The target was the cellulose/chitin binding protein BQ2027_MB2009 from Mycobacterium bovis: ATARATLSVTSTWQTGFIARFTITNSSTAPLTDWKLEFDLPAGESVLHTWNSTVARSGTHYVLSPANWNRIIAPGGSATGGLRGGLTGSYSPPSSCLLNGQYPCT

The starting antibody Fv had heavy (HC) and light (LC) chains, each numbered sequentially: VH: QVQLVQSGAEVKKPGSSVKVSCKASGGTFSSLESNWVRQAPGQGLEWMGGIIIPSGKANYAQKFQGRVTITADKSTSTAYMELSSLRSEDTAVYYCARPDSDDFSYIYDLDVWGQGTTVTVSS VL: QSVLTQPPSASGTPGQRVTISCSGSSSNIGSNMVNWYQQLPGTAPKLLIYDVDKRPSGVPDRFSGSKSGTSASLAISGLQSEDEADYYCAAEDSSLDGAVFGGGIKLTVL

Structure prediction before any mutation:
């Protein structure tokens, strides 16, 4: 049993998109201080997040927990999302990793 | 300060449909989402569905799937909720609600509410 | 039936601290933010607490929110007569792909 994350777009329009994430702890120990990182193609950016904070380096983004979801109990999950900016056609995030280790599904 | 103004009270027969409007005024219709919540007499609040206004994409509570349609018209700053195949248990006050557009903090932070529209379904 | 469970009523006296509970599951309160709404008779609900523990402008600091596990609480310190109202918890539910409310709790100030 391990931790896993999903990052899925739920809506797009000509100038933006909404994506949602879920982080699931399937292990027997608490998952603490999780991070979710990914790349966005040119023309896409993160404008706002909820249930997380965001740091950007070039086209790379790292989502860190809010204070209240920093610890995910065994069998539990944390969810959140982001609003992105978009110029041109939407392409999904790439290189998505949970804790630098687990590819997003 | 943004205000949401809803259409007036309606009396409907079972089997018919109702369409309630919700017009934003005193601000912009740029908020990402508009939501609909109803409250039957003496009962609690019940989320019906919402729409992401820029995309036109709506999502609905399973209980109302197939009977409810939520739409928005950006040119008139108005959202709509239409409920079909009305039954007596659909008698309720229907509210529109949304996040403050200046914040974009969370799509279910319902901090601006319309005044409510009473729909009565009787034969 | 509401997805989130609240007791139907609570009471307190002026000046008292009252705690109002809300029970959910891992798909809603356990993994998502919790909001609280206050509803005075004959009026639309008012957002009282968002993001678990944050207050909108104009809400007094005697209102506070918290959550632990799959349960959330609204605390009202220094209870006042105008606090007599219905209180609803709300959260996103990931399994239902939408928002869910508690059944509401009527707070009486004695």
């Amino acid at each position: 049993a391990t931790a896993r994350a999903t990052l899925s777009v739920t809506s797009t329009w000509q100038t933006g998109f909404i994506a949602r994430f879920t982080i699931t702890n399937s292990s027997t120990a608490p998952l603490t201080d999780w991070k979710l990182e990914f790349d966005l193609p040119a023309g896409e950016s993160v404008l706002h997040t909820w249930n997380s904070t965001v740091a950007r380096s070039g086209t790379h983004y790292v989502l860190s927990p809010a204070n209240w979801n920093r610890i995910i109990a065994p069998g539990g999950s944390a969810t959140g999302g982001l609003r992105g900016g978009l110029t041109g056609s939407y392409s999904p995030p790439s290189s998505c990793l949970l804790n630098g280790q687990y590819p997003c599904t | 300060q943004v205000q949401l103004v809803q259409s007036g009270a309606e009396v409907k027969k079972p089997g018919s449909s109702v369409k309630v409007s919700c017009k934003a005024s005193g601000g912009t219709f740029s908020s990402l989402e508009s939501n609909w919540v109803r409250q039957a007499p003496g009962q609690g609040l019940e989320w019906m569905g919402g729409i992401i206004i820029p995309s036109g994409k709506a999502n609905y509570a399973q209980k109302f799937q197939g009977r409810v349609t939520i739409t928005a018209d950006k040119s008139t700053s108005t959202a709509y909720m239409e409920l079909s195949s009305l039954r007596s248990e659909d008698t309720a006050v229907y509210y529109c609600a949304r996040p403050d557009s200046d914040d974009f903090s969370y799509i279910y932070d319902l901090d601006v509410w319309g005044q409510g529209t009473t729909v009565t379904v009787s034969s | 039936q509401s997805v989130l469970t609240q007791p139907p009523s609570a009471s307190g006296t002026p000046g008292q601290r009252v705690t109002i509970s809300c029970s959910g599951s891992s798909s809603n309160i356990g993994s998502n933010m919790v909001n609280w709404y206050q509803q005075l008779p004959g009026t639309a609900p008012k957002l009282l607490i968002y993001d678990v523990d944050k207050r909108p402008s104009g809400v007094p600091d005697r209102f506070s929110g918290s959550k632990s596990g799959t349960s959330a609480s609204l605390a009202i310190s220094g209870l006042q007569s105008e606090d007599e109202a219905d209180y609803y918890c709300a959260a996103e539910d990931s399994s239902l792909d939408g928002a869910v409310f508690g059944g509401g709790i009527k707070l009486t100030v004695l």

All structures were predicted, and every binding outcome was computed from them rather than measured.

The first mutant combined HC Pro54 to Ser, HC Phe104 to Trp and LC Met33 to Asn. In the starting design, the initial reference, the proline lay against target Trp13, the phenylalanine grazed target His48, and the methionine touched target Trp50, Asn51 and Trp68. Computed binding went down. No reliable pose emerged, though the smaller, polar serine and asparagine may have covered the target's tryptophans less well.

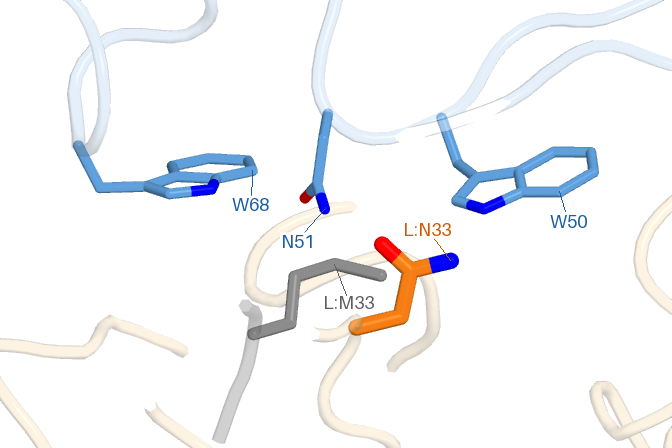
LC Met33 to Asn, with the old side chain gray, the new one orange, and target Trp50, Asn51 and Trp68 blue. The close-ups each come from a single predicted structure, whose polar contacts are dashed; only those that persist from model to model count as bonds in the text.

HC Ser55 to His was paired with LC Glu92 to Lys. The serine had hydrogen-bonded to target Ser11 and touched Trp13, while the glutamate had formed a salt bridge with target Arg20. The predicted effect was negative. The binder's placement was uncertain, but a lysine facing an arginine plausibly turned attraction into repulsion.

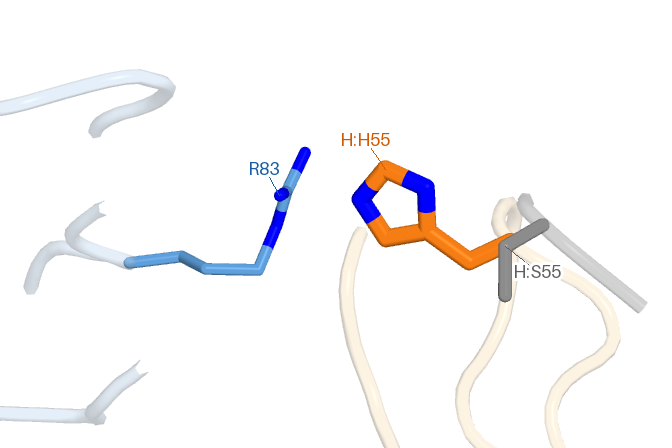
HC Ser55 to His with target Arg83, the old binder overlaid on the new pose.

HC Ser105 to Leu and HC Ile107 to Arg altered CDR-H3, where the serine had brushed target His48 and Trp50, and the isoleucine target Arg20. This mutant ranked worse. It gave no dependable pose, so repulsion between the new arginine and target Arg20 remained only a possibility.

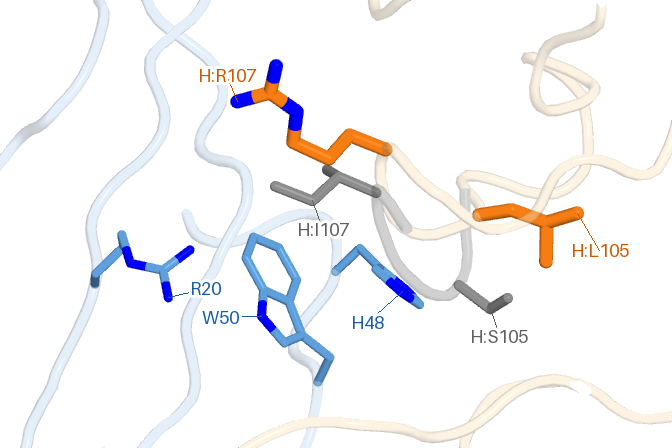
HC Ser105 to Leu and HC Ile107 to Arg with target Arg20, His48 and Trp50.

LC Val52 to Leu lengthened a CDR-L2 side chain that rested on target Trp68. Predicted binding was stronger, and the mutant became the reference. Leucine met the same tryptophan, perhaps fitting its broad ring better through the extra reach.

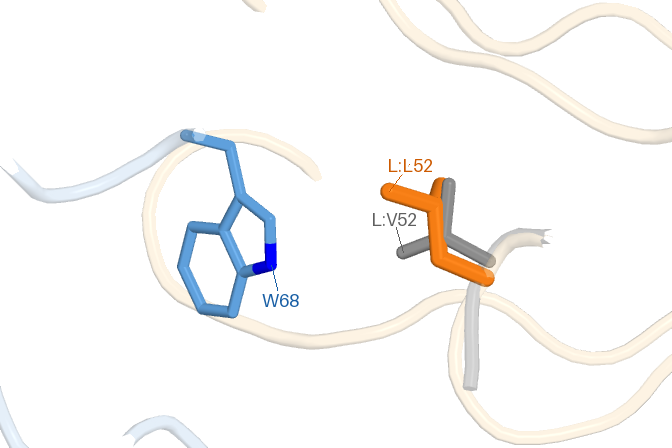
LC Val52 to Leu with target Trp68, the old binder overlaid on the new pose.

In CDR-H2, HC Ile52 to Asp came with HC Ser55 to Leu. The isoleucine had lightly touched target Ser11, Trp13 and Ile18, and the serine had hydrogen-bonded to target Ser11. Computed binding went down sharply. No trustworthy pose resulted, but a charge beside nonpolar residues and the missing hydroxyl were both plausible costs.

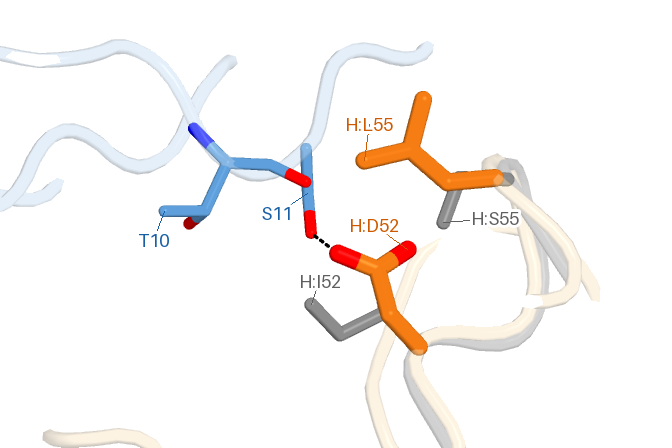
HC Ile52 to Asp and HC Ser55 to Leu with target Thr10 and Ser11, the old binder overlaid on the new pose.

HC Pro54 to Phe and HC Lys57 to Leu replaced the proline against target Trp13 and a lysine that hydrogen-bonded to the backbone of target Thr10. The pair ranked far worse. The new contacts could not be established, although leucine had no side-chain donor and phenylalanine may have crowded the tryptophan.

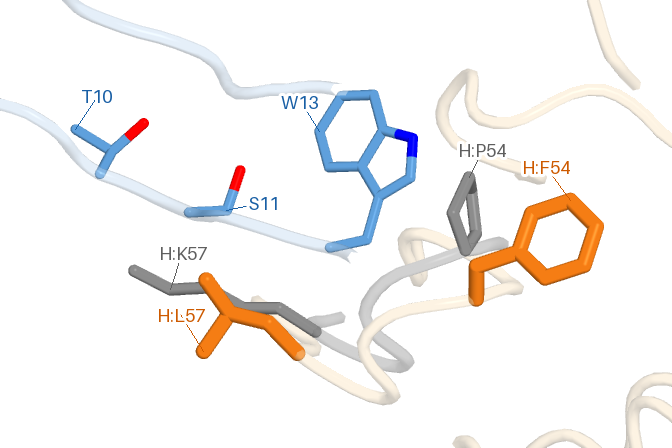
HC Lys57 to Leu and HC Pro54 to Phe with target Thr10, Ser11 and Trp13.

The next mutant carried LC Ser31 to Ala, LC Met33 to Gln and the reversion LC Leu52 to Val. In the reference, the serine skimmed target Asn51, Trp68, Ser77 and Thr79, the methionine lay on target Trp50 and Trp68, and the leucine also met Trp68. Predicted binding was much stronger, and all three mutations entered the reference.

The alanine's backbone hydrogen-bonded to target Thr79, as the serine's had in the starting design. The glutamine hydrogen-bonded to target Asn51 and, like the valine, touched target Trp68. New hydrogen bonds also joined LC Asp51 to target Trp68 and LC Asp53 to target Asn67. Glutamine may have suited this mixed surface by offering an amide at roughly methionine's length, but no mutation could be credited alone.

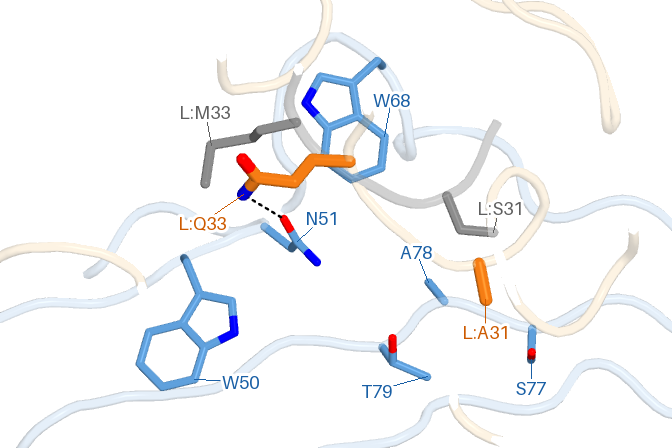
LC Met33 to Gln and LC Ser31 to Ala with target Trp50, Asn51, Trp68, Ser77, Ala78 and Thr79.

LC Ser26 to Leu and LC Ala31 to Phe changed CDR-L1, where the serine had just reached target Ser77 and the alanine's backbone had bonded to target Thr79. The predicted effect was strongly negative. The leucine found no lasting partner, while the phenylalanine lay against target Asn69, Ser77 and Ala78, its backbone now bonding to target Asn51 and Trp68. Hydrogen bonds from LC Asn32 to target Thr79 and from HC Ser55 to target Ser11 also disappeared, suggesting that the binder had slipped from a favorable alignment.

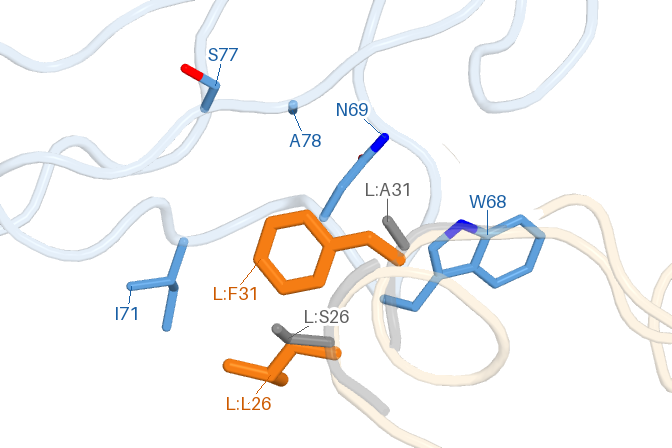
LC Ala31 to Phe and LC Ser26 to Leu with target Trp68, Asn69, Ile71, Ser77 and Ala78, the old binder overlaid on the new pose.

HC Pro54 to Val was tried alone, at the contact with target Trp13. Computed binding was essentially unchanged, and the reference stayed. Valine kept that contact, so a compact nonpolar side chain apparently sufficed. HC Phe29 and HC Phe104 gained contact with target Arg83, possibly offsetting the lost bond between HC Lys57 and target Thr10.

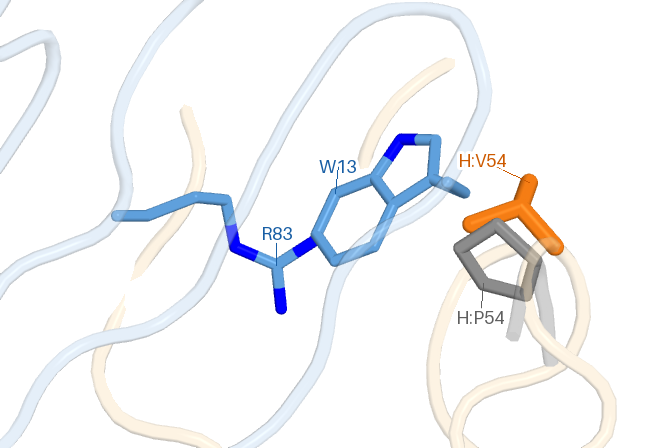
HC Pro54 to Val with target Trp13 and Arg83.

HC Ser55 to His and LC Ala31 to Leu replaced residues hydrogen-bonded to target Ser11 and Thr79, respectively. Together they were expected to reduce affinity greatly. The histidine bonded to the backbone of target Thr12 and leaned on Trp13. The leucine touched target Ser77 and Thr79 but lacked the backbone-to-backbone pairing. Despite gains elsewhere, HC Ile52 left target Ile18, HC Lys57 lost target Thr10, and LC Asn32 lost target Thr79, so both loops were probably seated less well.

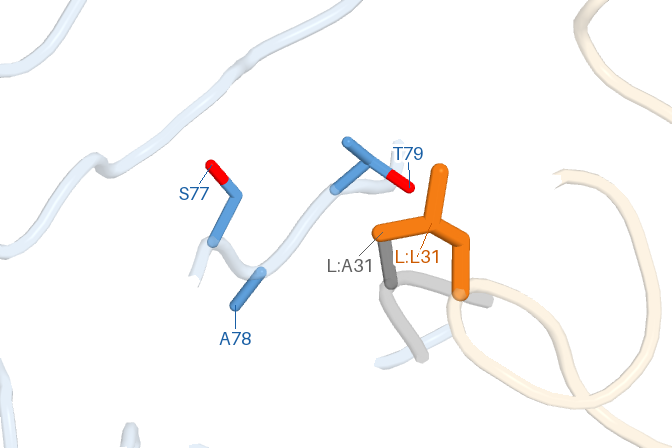
LC Ala31 to Leu with target Ser77, Ala78 and Thr79.

HC Phe104 to Thr accompanied LC Ala31 to Tyr. The phenylalanine had grazed target Leu47 and His48, and the alanine had paired with the backbone of target Thr79. The mutant ranked about level with the reference and was not kept. Threonine brushed target His48, while tyrosine lay on target Ser77 and Thr79 with the pairing intact. HC Asp102 gained a salt bridge to target Arg83, and HC Ser55 lost its bond to target Ser11. A large residue at LC position 31 thus seemed tolerable when the backbone pairing survived.

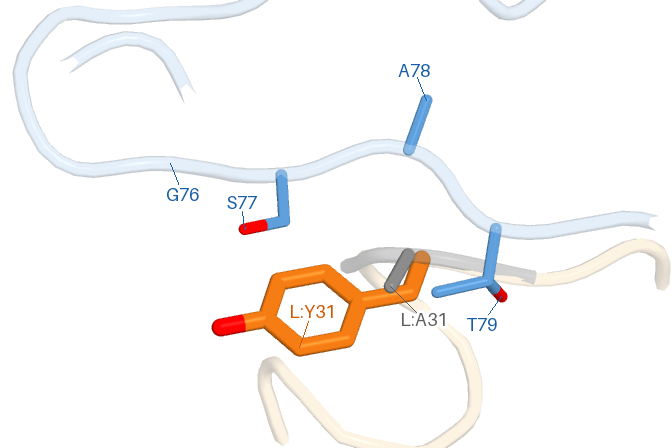
LC Ala31 to Tyr with target Gly76, Ser77, Ala78 and Thr79.

HC Ser31 to Asp added a charge at a CDR-H1 position with no consistent target contact. The predicted effect was neutral, leaving the reference in place. The aspartate also found no partner, which probably explained the result.

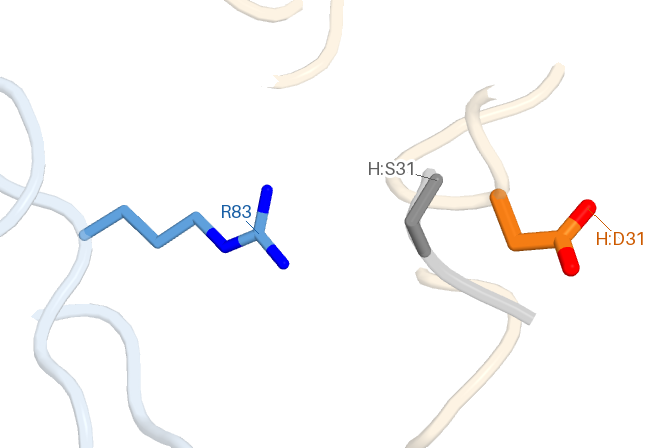
HC Ser31 to Asp with target Arg83.

HC Glu33 to Asp and LC Ser94 to Asn likewise changed residues that had made no stable contact. Computed binding went up, making this mutant the reference. The aspartate formed a salt bridge with target Arg83, and the asparagine rested against target Thr79 and hydrogen-bonded to it. The shorter acid may have placed its charge better and the amide may have reached farther than the hydroxyl, though neither was tested alone.

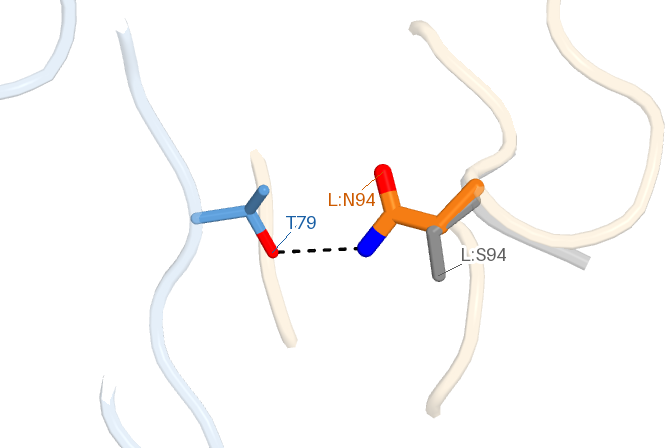
LC Ser94 to Asn with target Thr79.

HC Ser55 to Met, HC Asp102 to Trp and LC Ala31 to His followed. The serine had engaged target Ser11 and Trp13, the aspartate had lacked a regular partner, and the alanine had paired with the backbone of target Thr79. Predicted binding was far weaker. Without a credible pose the cause stayed open, although every mutant replacing HC Ser55 had ranked lower.

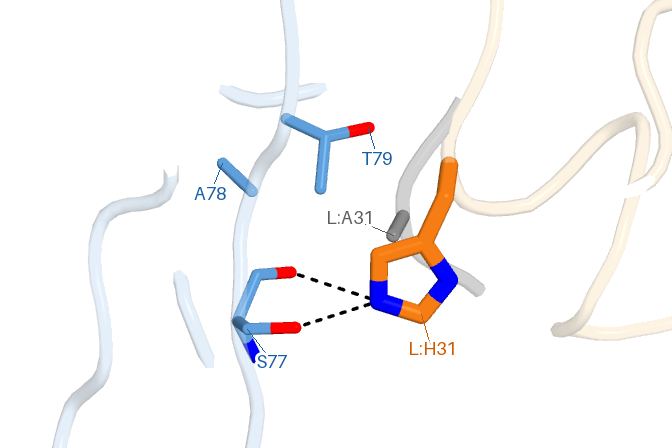
LC Ala31 to His with target Ser77, Ala78 and Thr79.

HC Pro54 to Asp was combined with the reversion LC Asn94 to Ser. The proline had touched target Trp13, and the asparagine had bonded to target Thr79. The combination was expected to reduce affinity. The aspartate kept the tryptophan contact and formed a salt bridge with target Arg83, but the serine no longer engaged the target, and HC Ser55 and HC Lys57 lost their hydrogen bonds. Those losses presumably outweighed the added attraction.

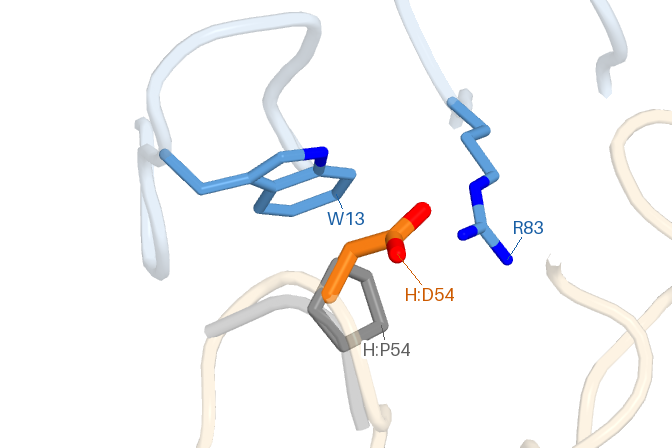
HC Pro54 to Asp with target Trp13 and Arg83.

Another mutant joined HC Pro54 to Leu, HC Phe104 to Leu and HC Ser105 to Leu. The proline had rested on target Trp13, the phenylalanine had touched target Leu47 and bonded through its backbone to His48, and the serine had skimmed target His48 and Arg83. It ranked worse. HC Leu54 still met target Trp13 and HC Leu105 lay on target His48, but HC Leu104 held no contact. HC Ile52 and HC Ser55 both came off target Trp13, so poorer packing in either loop could have been responsible.

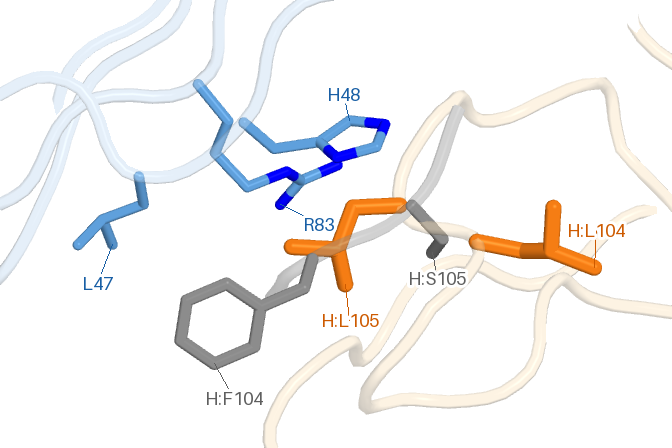
HC Ser105 to Leu and HC Phe104 to Leu with target Leu47, His48 and Arg83.

The best design overall carried HC Glu33 to Asp, LC Ser31 to Ala, LC Met33 to Gln and LC Ser94 to Asn. It ranked far better than the start, and its interface was predicted with confidence.

Its sequence was: VH: QVQLVQSGAEVKKPGSSVKVSCKASGGTFSSLDSNWVRQAPGQGLEWMGGIIIPSGKANYAQKFQGRVTITADKSTSTAYMELSSLRSEDTAVYYCARPDSDDFSYIYDLDVWGQGTTVTVSS VL: QSVLTQPPSASGTPGQRVTISCSGSSSNIGANQVNWYQQLPGTAPKLLIYDVDKRPSGVPDRFSGSKSGTSASLAISGLQSEDEADYYCAAEDNSLDGAVFGGGIKLTVL

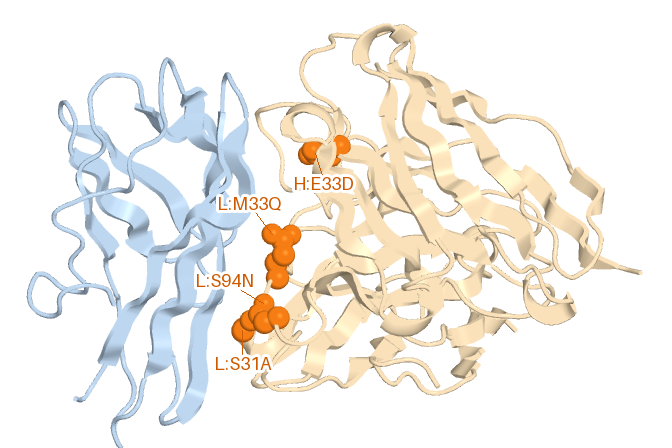
The whole final complex, with the target pale blue, the binder pale orange and side chains differing from the start as orange spheres.

On the light chain, the predictions favored a backbone at position 31 paired with target Thr79, as with alanine, and an amide at LC Asn94 reaching the same threonine. They also favored the long amide of LC Gln33 at target Asn51 and Trp68, and an aliphatic residue at LC position 52 against that tryptophan, flanked by hydrogen-bonding aspartates. Acidic side chains at LC Glu92 and HC Asp33 matched target Arg20 and Arg83.

On the heavy chain, they favored nonpolar HC Ile52 and a compact proline or valine at HC position 54 against target Trp13, with HC Ser55 and HC Lys57 hydrogen-bonding to target Ser11 and Thr10. Aromatic HC Tyr106 covered target Trp50, whereas HC Phe104 appeared more replaceable. Although the evidence came from combined mutations, the predictions argued against positive charge facing target Arg20, larger residues at HC position 55, polar or bulky ones at HC position 54, leucine at HC position 105, and changes that broke the backbone pairing with target Thr79.